Student: Which surface of the target does this binder cover?

Tutor: A patch of helices and loops on ribosomal RNA large subunit methyltransferase H, from Acidobacteriota. The binder, a 67-residue minibinder, lays its second and third helices across it. All the structures and binding outcomes here are computed, and none has been measured.

Student: Here is the target sequence: MRIRLIGEGKTKGLQLRALEADYKARIERFTDVVVEEAPPDRAATGSSRGGSGEKVSSAERRLLEKVSGSYKVFLDAGGREWTSEEFARWLGGQALRGTRELAFLVGGPQGFSAAFKKQADLLLALSRMTLTRDWARALLLEQIYRGFTILRGYPYAK

And here is the starting binder: GEEEADRLLGRDYAEVLRSGSQAAFYDFAHRVLRFLWEGRFTERQARIAQRRLVELSERLDAKAANQ

In silico complex, binder last:
């Protein structure tokens, strides 16, 4: 099973990039991981406050094409909330079903359109509190790693 | 527990500030991210934790840029 994480724009800052790289390297001991950046959705400004369109944007359509064969998880504040144990159990279930790729999409400050969210296989909420998009990637990678340590019975430091 | 969250946001945060240590920041960040996902912060604590993650990260980035 491959994990694909796609976030809008490059992660800025040395410390945050180092955290993402460390989590990616730790996950790679269990499964294949690809971390990618998508170009910012420049057409989303002004009209996308809270998912205004009945149509996906050009950027959103390109994302869908990229992940068309994947199980699609979109990060959304209104999505499913899971404990670490529930998330780990779900990850293990996807592997047992023979899912080839899990694609996790982290949107920009504008969020995803309502039309785009309908294309998700799962809407996932990271926490009840809003994180910046940069830190949302780090949080997601941390929990994917923790999920694999739970599944394999490995100790996780702290 | 709330006591662990208070120690993390108080004592552990202060140690990162005092030391300026990347290793101390890394340990702090790991624990904050875990507590955020697990819902071990109150709403107020979660806002403080997120602010302090950003602050410490930016301080260490600035320190590295001046070398």
């Amino acid at each position: 099973m491959r994990i694909r994480l796609i976030g809008e724009g490059k992660t800025k800052g040395l410390q945050l990039r180092a955290l993402e790289a460390d989590y990616k390297a730790r996950i790679e001991r269990f499964t294949d991981v690809v971390v990618e950046e998508a170009p910012p959705d420049r057409a989303a400004t002004g009209s996308s406050r809270g998912g205004s369109g009945e149509k996906v944007s050009s950027a959103e359509r390109r994302l869908l094409e990229k992940v068309s064969g994947s199980y699609k998880v979109f990060l959304d504040a209104g999505g499913r909330e899971w404990t670490s144990e529930e998330f780990a159990r779900w990850l293990g279930g996807q592997a047992l079903r023979g899912t080839r790729e899990l694609a996790f999409l982290v949107g920009g400050p504008q969020g995803f359109s309502a039309a785009f969210k309908k294309q998700a296989d799962l809407l996932l909420a990271l926490s009840r509190m809003t994180l910046t998009r940069d830190w949302a990637r780090a949080l997601l990678l941390e929990q994917i790693y923790r999920g694999f340590t739970i599944l394999r019975g490995y100790p996780y430091a702290k | 527990g709330e006591e662990e969250a208070d120690r993390l946001l108080g004592r552990d945060y202060a140690e990162v500030l005092r030391s300026g240590s990347q290793a101390a920041f890394y340990d702090f960040a790991h624990r904050v991210l875990r507590f955020l996902w697990e819902g071990r912060f109150t709403e107020r604590q979660a806002r403080i934790a997120q602010r302090r993650l950003v602050e410490l990260s930016e301080r260490l980035d600035a320190k590295a840029a001046n070398q």

The starting binder is our baseline until something beats it. Is the F25D variant predicted to bind more tightly?

Tutor: No, far less tightly. The binder's Phe25, on helix 2, rests against the target's Gln15 and Trp135. With aspartate there, the complex has no reliable predicted arrangement. A small, charged group is probably a poor substitute for a ring beside tryptophan.

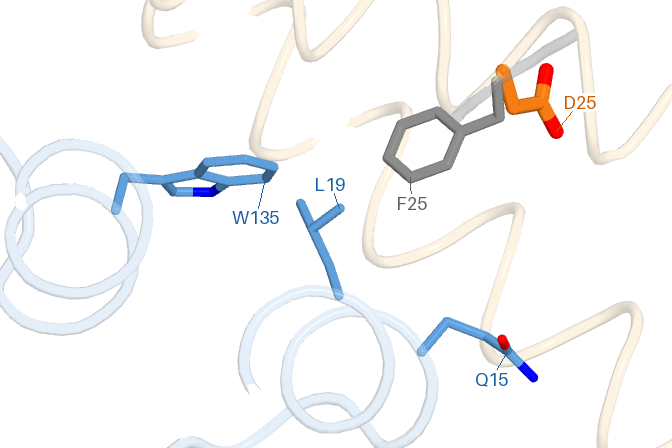
F25D near the target's Gln15, Leu19 and Trp135, with the old side chain in gray, the new one in orange and target residues in blue. Each close-up shows one of several predicted models, with close polar atoms joined by dashes; only those that persist from model to model count as bonds in the text.

Student: Is predicted binding worse or better with F25M/D61E?

Tutor: Much worse, again with no dependable placement of the binder. Besides Phe25, this replaces the binder's Asp61 on helix 3, which hydrogen-bonds to the backbone of the target's Leu14 and Gln15. Glutamate may be too long for those bonds, but either swap could be responsible.

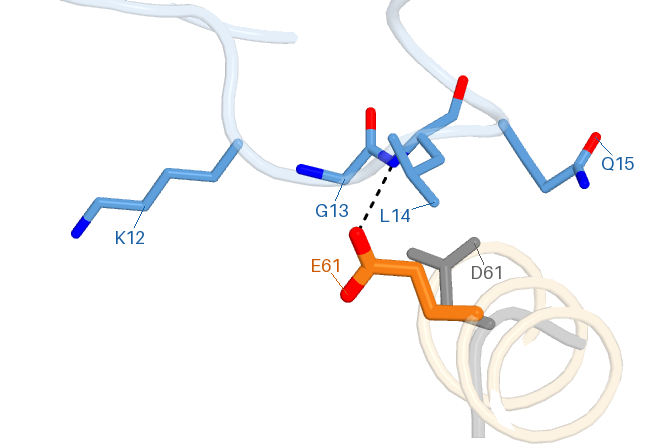
D61E beside the target's Gly13, Leu14 and Gln15.

Student: Could A64T cost the binder some of its grip?

Tutor: No, the predicted grip stays about the same. The binder's Ala64, near the end of helix 3, only grazes the target's Leu14. The larger threonine settles against it, but this peripheral contact seems to add little. The baseline stays.

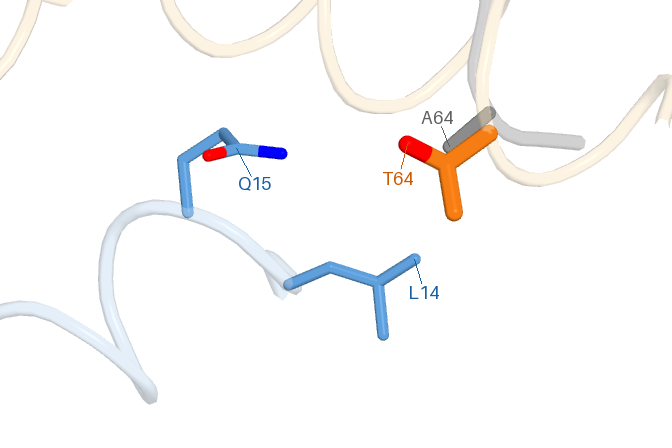
A64T with the target's Leu14 and Gln15.

Student: Where does D61M land relative to the baseline?

Tutor: Far below it in the predictions, with the binding arrangement left uncertain. Methionine cannot replace the hydrogen bonds from the binder's Asp61 to the target's backbone. Since this swap comes alone, it suggests that the short, polar side chain anchors this end of the interface.

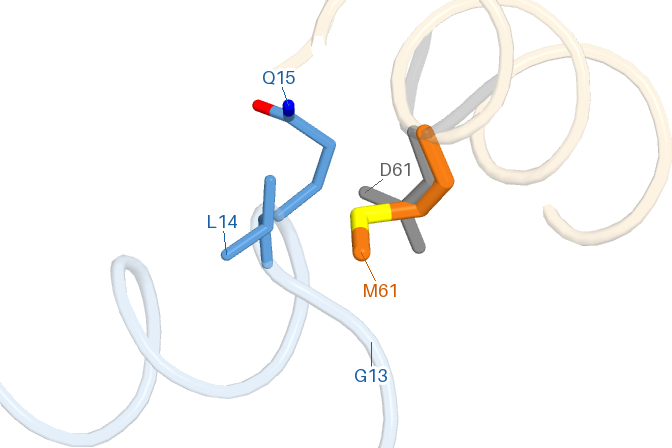
D61M, overlaid on the earlier design's pose, near the target's Gly13, Leu14 and Gln15.

Student: Does the Q50M variant bind more tightly?

Tutor: No, it is expected to bind about as tightly. On helix 3, the binder's Gln50 touches the target's Leu131, while methionine also reaches Met129 and Trp135. Those are suitable nonpolar neighbours, yet the wider contact brings no clear gain, so Gln50 stays.

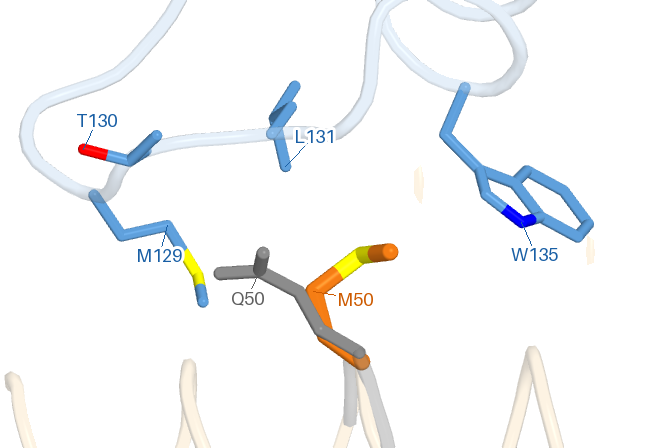
Q50M among the target's Met129, Thr130, Leu131 and Trp135.

Student: Is binding worse or better with Q22W?

Tutor: Neither; the prediction hardly moves. The binder's Gln22, on helix 2, hydrogen-bonds to the target's Gln15. Tryptophan gives up that bond and lies across Gln15, Ala18 and Leu19. The gain and loss may roughly cancel, and the swap is not kept.

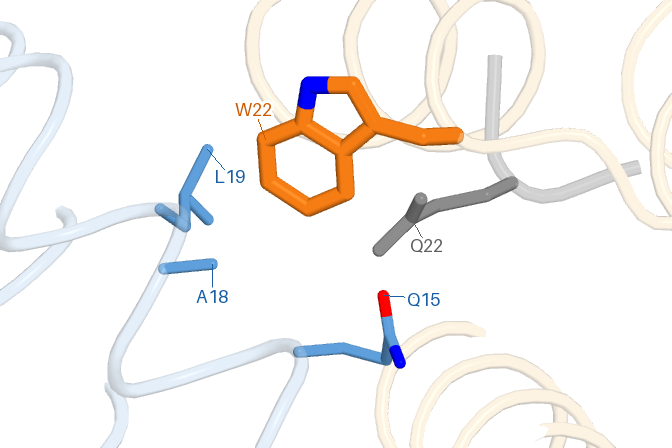
Q22W with the target's Gln15, Ala18 and Leu19.

Student: Could F25L/L36F weaken the binder's grip?

Tutor: Yes, the predicted grip loosens. The binder's Leu25 keeps contact with the target's Gln15 but misses Trp135. Further along helix 2, Leu36 only brushes the target's Ser127 and Leu131, whereas phenylalanine presses against Met129 and Leu131. The cost could come from the ring lost, the ring added or both.

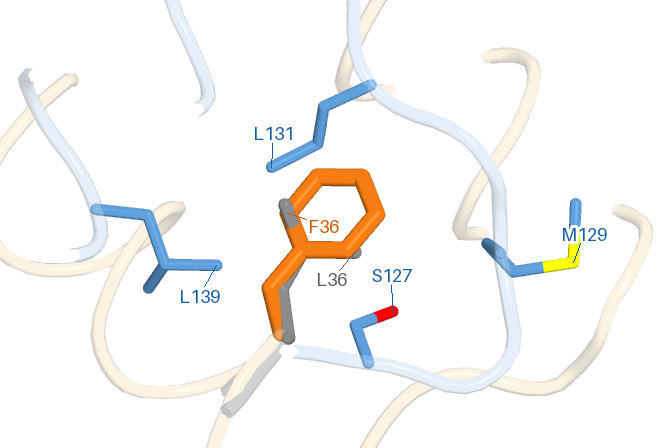
L36F near the target's Ser127, Met129, Leu131 and Leu139.

Student: Where does L53S land?

Tutor: Far below the baseline in predicted binding. The binder's Leu53, on helix 3, sits against the target's Trp135. Serine still touches it, and the binder's Val32 and Leu33 now do too, so the contacts alone don't explain the drop. A small, polar side chain probably covers that broad ring poorly.

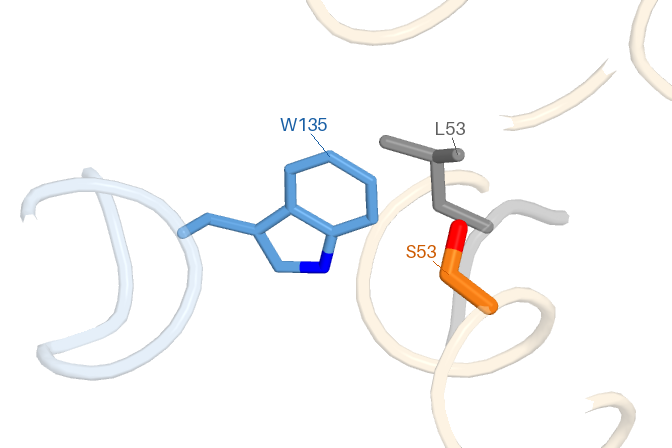
L53S beside the target's Trp135.

Student: Does the L53A/V54I variant bind more tightly than the baseline?

Tutor: No, it is predicted to bind much less tightly. The binder's Ala53 still meets the target's Trp135, and Ile54 leans on it where valine hardly reached. The swaps can't be separated, but together with serine this suggests that position 53 needs its nonpolar bulk, and that a larger neighbour is no replacement.

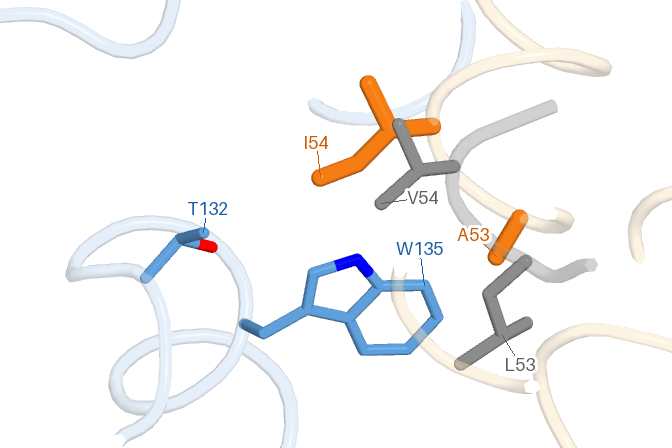
L53A/V54I with the target's Thr132 and Trp135.

Student: Is binding worse or better with E43W/L60V?

Tutor: Worse, as modelled. Both sit on the binder's helix 3. Glu43 touches the target's Met129, but tryptophan finds no stable partner on the target. Val60 still contacts the target's Gln15, as leucine does. The lost contact or the shorter side chain could each contribute.

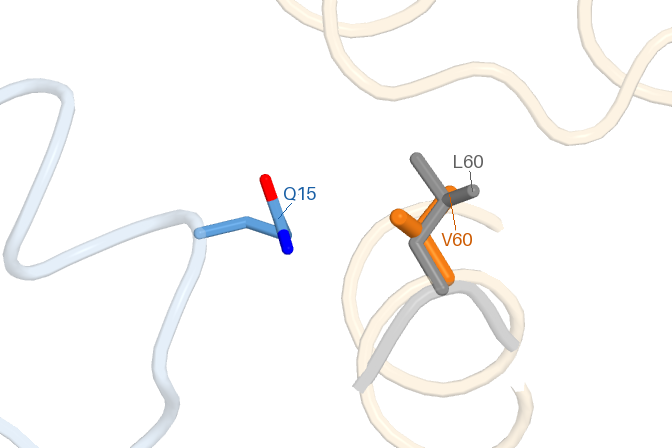
L60V next to the target's Gln15.

Student: Could R34D cost the binder some grip?

Tutor: No, the predicted grip tightens. The binder's Arg34, on helix 2, hydrogen-bonds to the backbone of the target's Lys158, but also puts a positive charge beside Arg146. Aspartate forms a salt bridge with Arg146 and hydrogen bonds to the target's Ser84 and Gln143. Those bonds and the relief of that repulsion seem to outweigh losing Lys158 and sitting near the target's negative Glu142. This variant becomes the baseline.

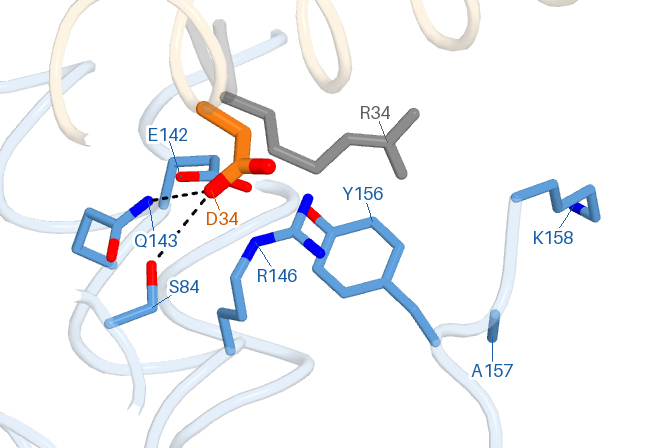
R34D amid the target's Ser84, Glu142, Gln143, Arg146 and Lys158.

Student: Where does D34Q land relative to this new baseline?

Tutor: Below it, by prediction. The binder's Gln34 hydrogen-bonds to the target's Arg146, but the salt bridge goes, along with the bonds to Ser84 and Gln143. Glutamine is both neutral and longer than aspartate, and either difference might matter.

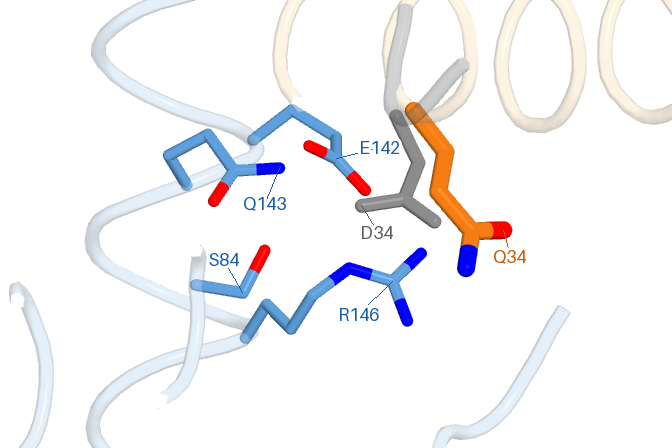
D34Q with the target's Ser84, Glu142, Gln143 and Arg146.

Student: Does the D34N variant bind more tightly?

Tutor: No, about as tightly in the model. The binder's Asn34 hydrogen-bonds to the target's Ser84, Gln143 and Arg146. It lacks the salt bridge, but also avoids a like charge beside Glu142. As asparagine holds level and glutamine falls behind, a short side chain that makes these bonds seems more important than negative charge. Asp34 stays.

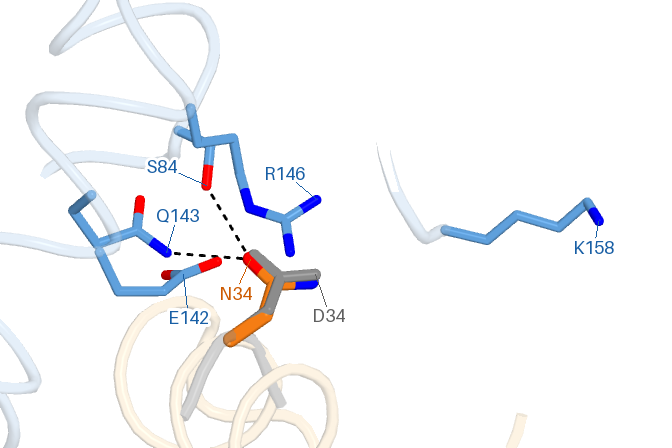
D34N near the target's Ser84, Gln143 and Arg146.

Student: Is binding worse or better with W37L?

Tutor: It is predicted to be worse. The binder's Trp37, on helix 2, nestles among the target's Phe87, Leu124, Leu126, Leu139 and Gln143, with hydrogen bonds to Gln143 and the backbone of Trp82. Leucine keeps part of that packing but loses Phe87, Leu124 and both bonds. The pocket appears to want a large ring with a polar group.

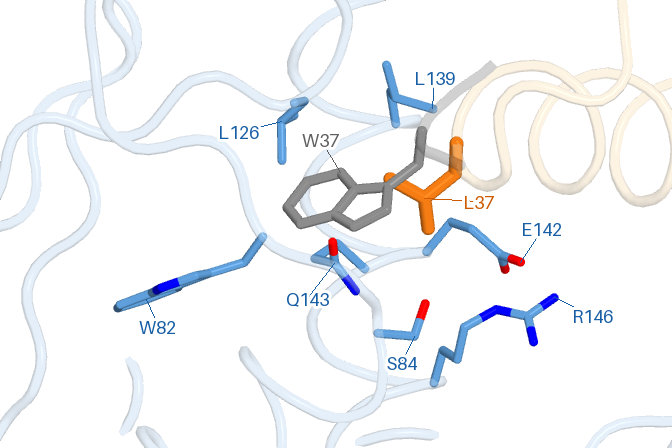
W37L with the target's Trp82, Leu126, Leu139 and Gln143.

Student: Could L53N cost the binder some of its grip?

Tutor: Yes, the modelled grip loosens a great deal. The binder's Asn53 still touches the target's Trp135, and a few helix 2 contacts slip. Asparagine is close to leucine in size, so the likely problem is a polar amide against an aromatic face.

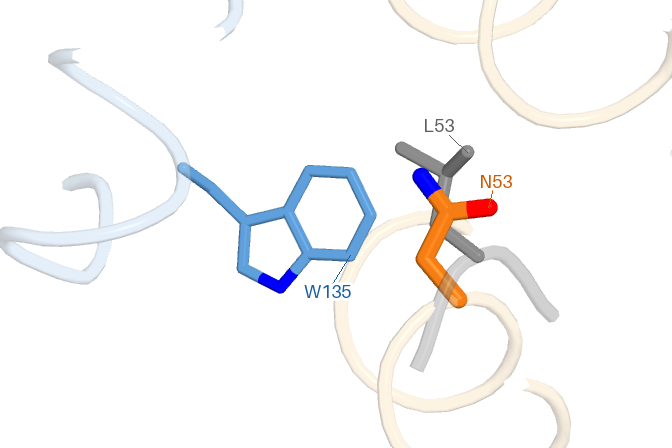
L53N beside the target's Trp135.

Student: Where does L36W land?

Tutor: Below the baseline in the predictions. The binder's Leu36 just skims the target's Ser127, while tryptophan hydrogen-bonds to it and reaches Met129 and Leu131. Elsewhere, the binder's Tyr26 loses the target's Leu19 and Asp22, and the binder's Leu33 loses Ala138. The bulky ring may gain its own contacts by nudging helix 2 out of place.

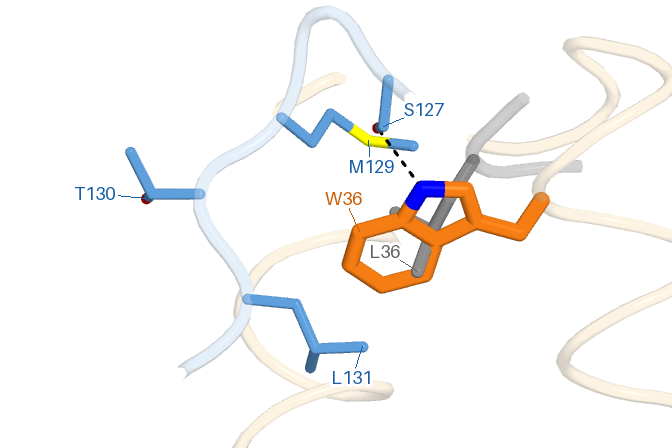
L36W among the target's Ser127, Met129, Thr130 and Leu131.

Student: Does the Y26F/Q50E variant bind more tightly than the baseline?

Tutor: Yes, it is predicted to. On the binder's helix 2, Phe26 keeps tyrosine's contacts with the target's Leu19 and Asp22 and adds Ala18, a nonpolar neighbour suited to a ring without a hydroxyl. Glu50 keeps glutamine's contact with the target's Leu131, adds Met129, and hydrogen-bonds to the side chain and backbone of Thr130. The binder's Glu43 also gains a salt bridge to the target's Arg128. Neither swap can take the credit alone, and both enter the baseline.

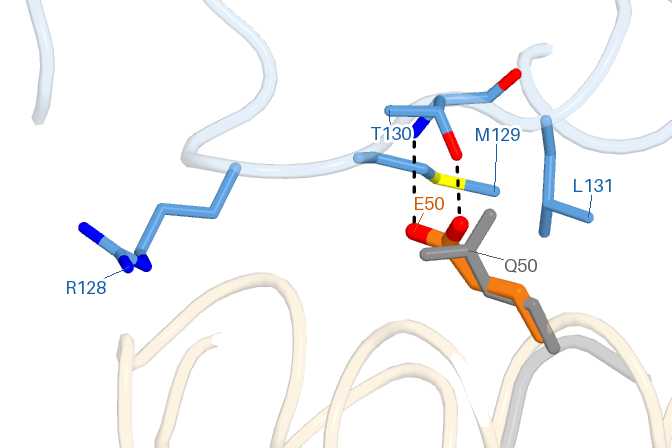
Q50E with the target's Arg128, Met129, Thr130 and Leu131.

Student: Is binding worse or better with H30G?

Tutor: Better, according to the prediction, so this swap is kept. The binder's His30, on helix 2, rests against the target's Tyr23 and Tyr156, which glycine scarcely reaches. The binder's Arg31 picks up the target's Ala157, while the salt bridge to Arg128 disappears. These contacts don't readily explain the gain, though removing histidine may relieve crowding.

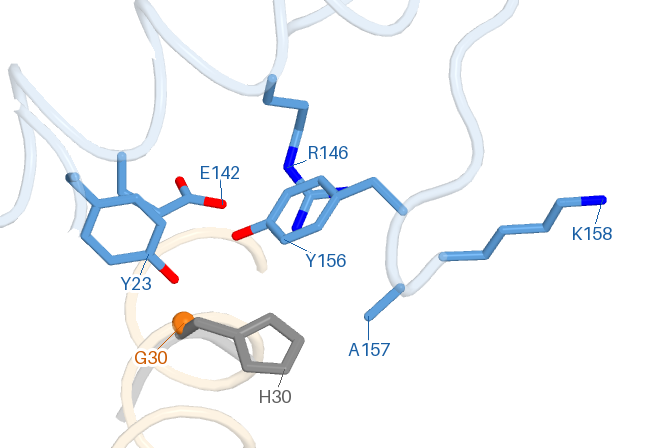
H30G near the target's Tyr23, Glu142, Arg146 and Tyr156.

Student: Which design comes out best overall?

Tutor: The one carrying Y26F/H30G/R34D/Q50E. It is predicted to bind far better than the starting binder, with a confidently modelled interface.

Its sequence is: GEEEADRLLGRDYAEVLRSGSQAAFFDFAGRVLDFLWEGRFTERQARIAERRLVELSERLDAKAANQ

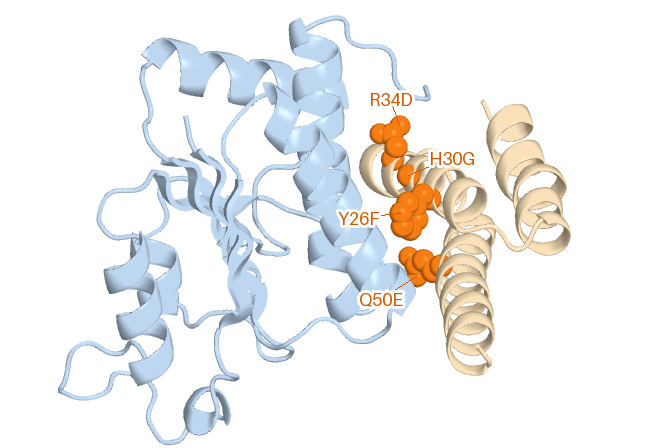
The whole final complex, with the target in pale blue, the binder in pale orange and the side chains that differ from the start as orange spheres.

Student: So what does this target want from a binder?

Tutor: The predictions favor keeping the binder's main nonpolar contacts: Trp37 in the pocket around the target's Phe87, Leu126 and Leu139, Leu53 against the target's Trp135, and Phe25 beside the target's Gln15. They also favor short, polar side chains at two binder positions: aspartate at 61 for the backbone of the target's Leu14 and Gln15, and aspartate or asparagine at 34 for the target's Ser84, Gln143 and Arg146.

The binder's Phe26 and Glu50 are favored as a pair, one lying on the target's Ala18 and Leu19 and the other bonding to Thr130. Glycine does better than histidine at binder position 30.

On the binder, the predictions argue against arginine or glutamine at 34, small or polar residues at 53, aspartate at 25, methionine at 61, leucine at 37 and tryptophan at 36. Extra contact from larger side chains at 22 and 64 brings no clear predicted gain, so how well a side chain suits its neighbours seems to matter more than how much of the target it touches.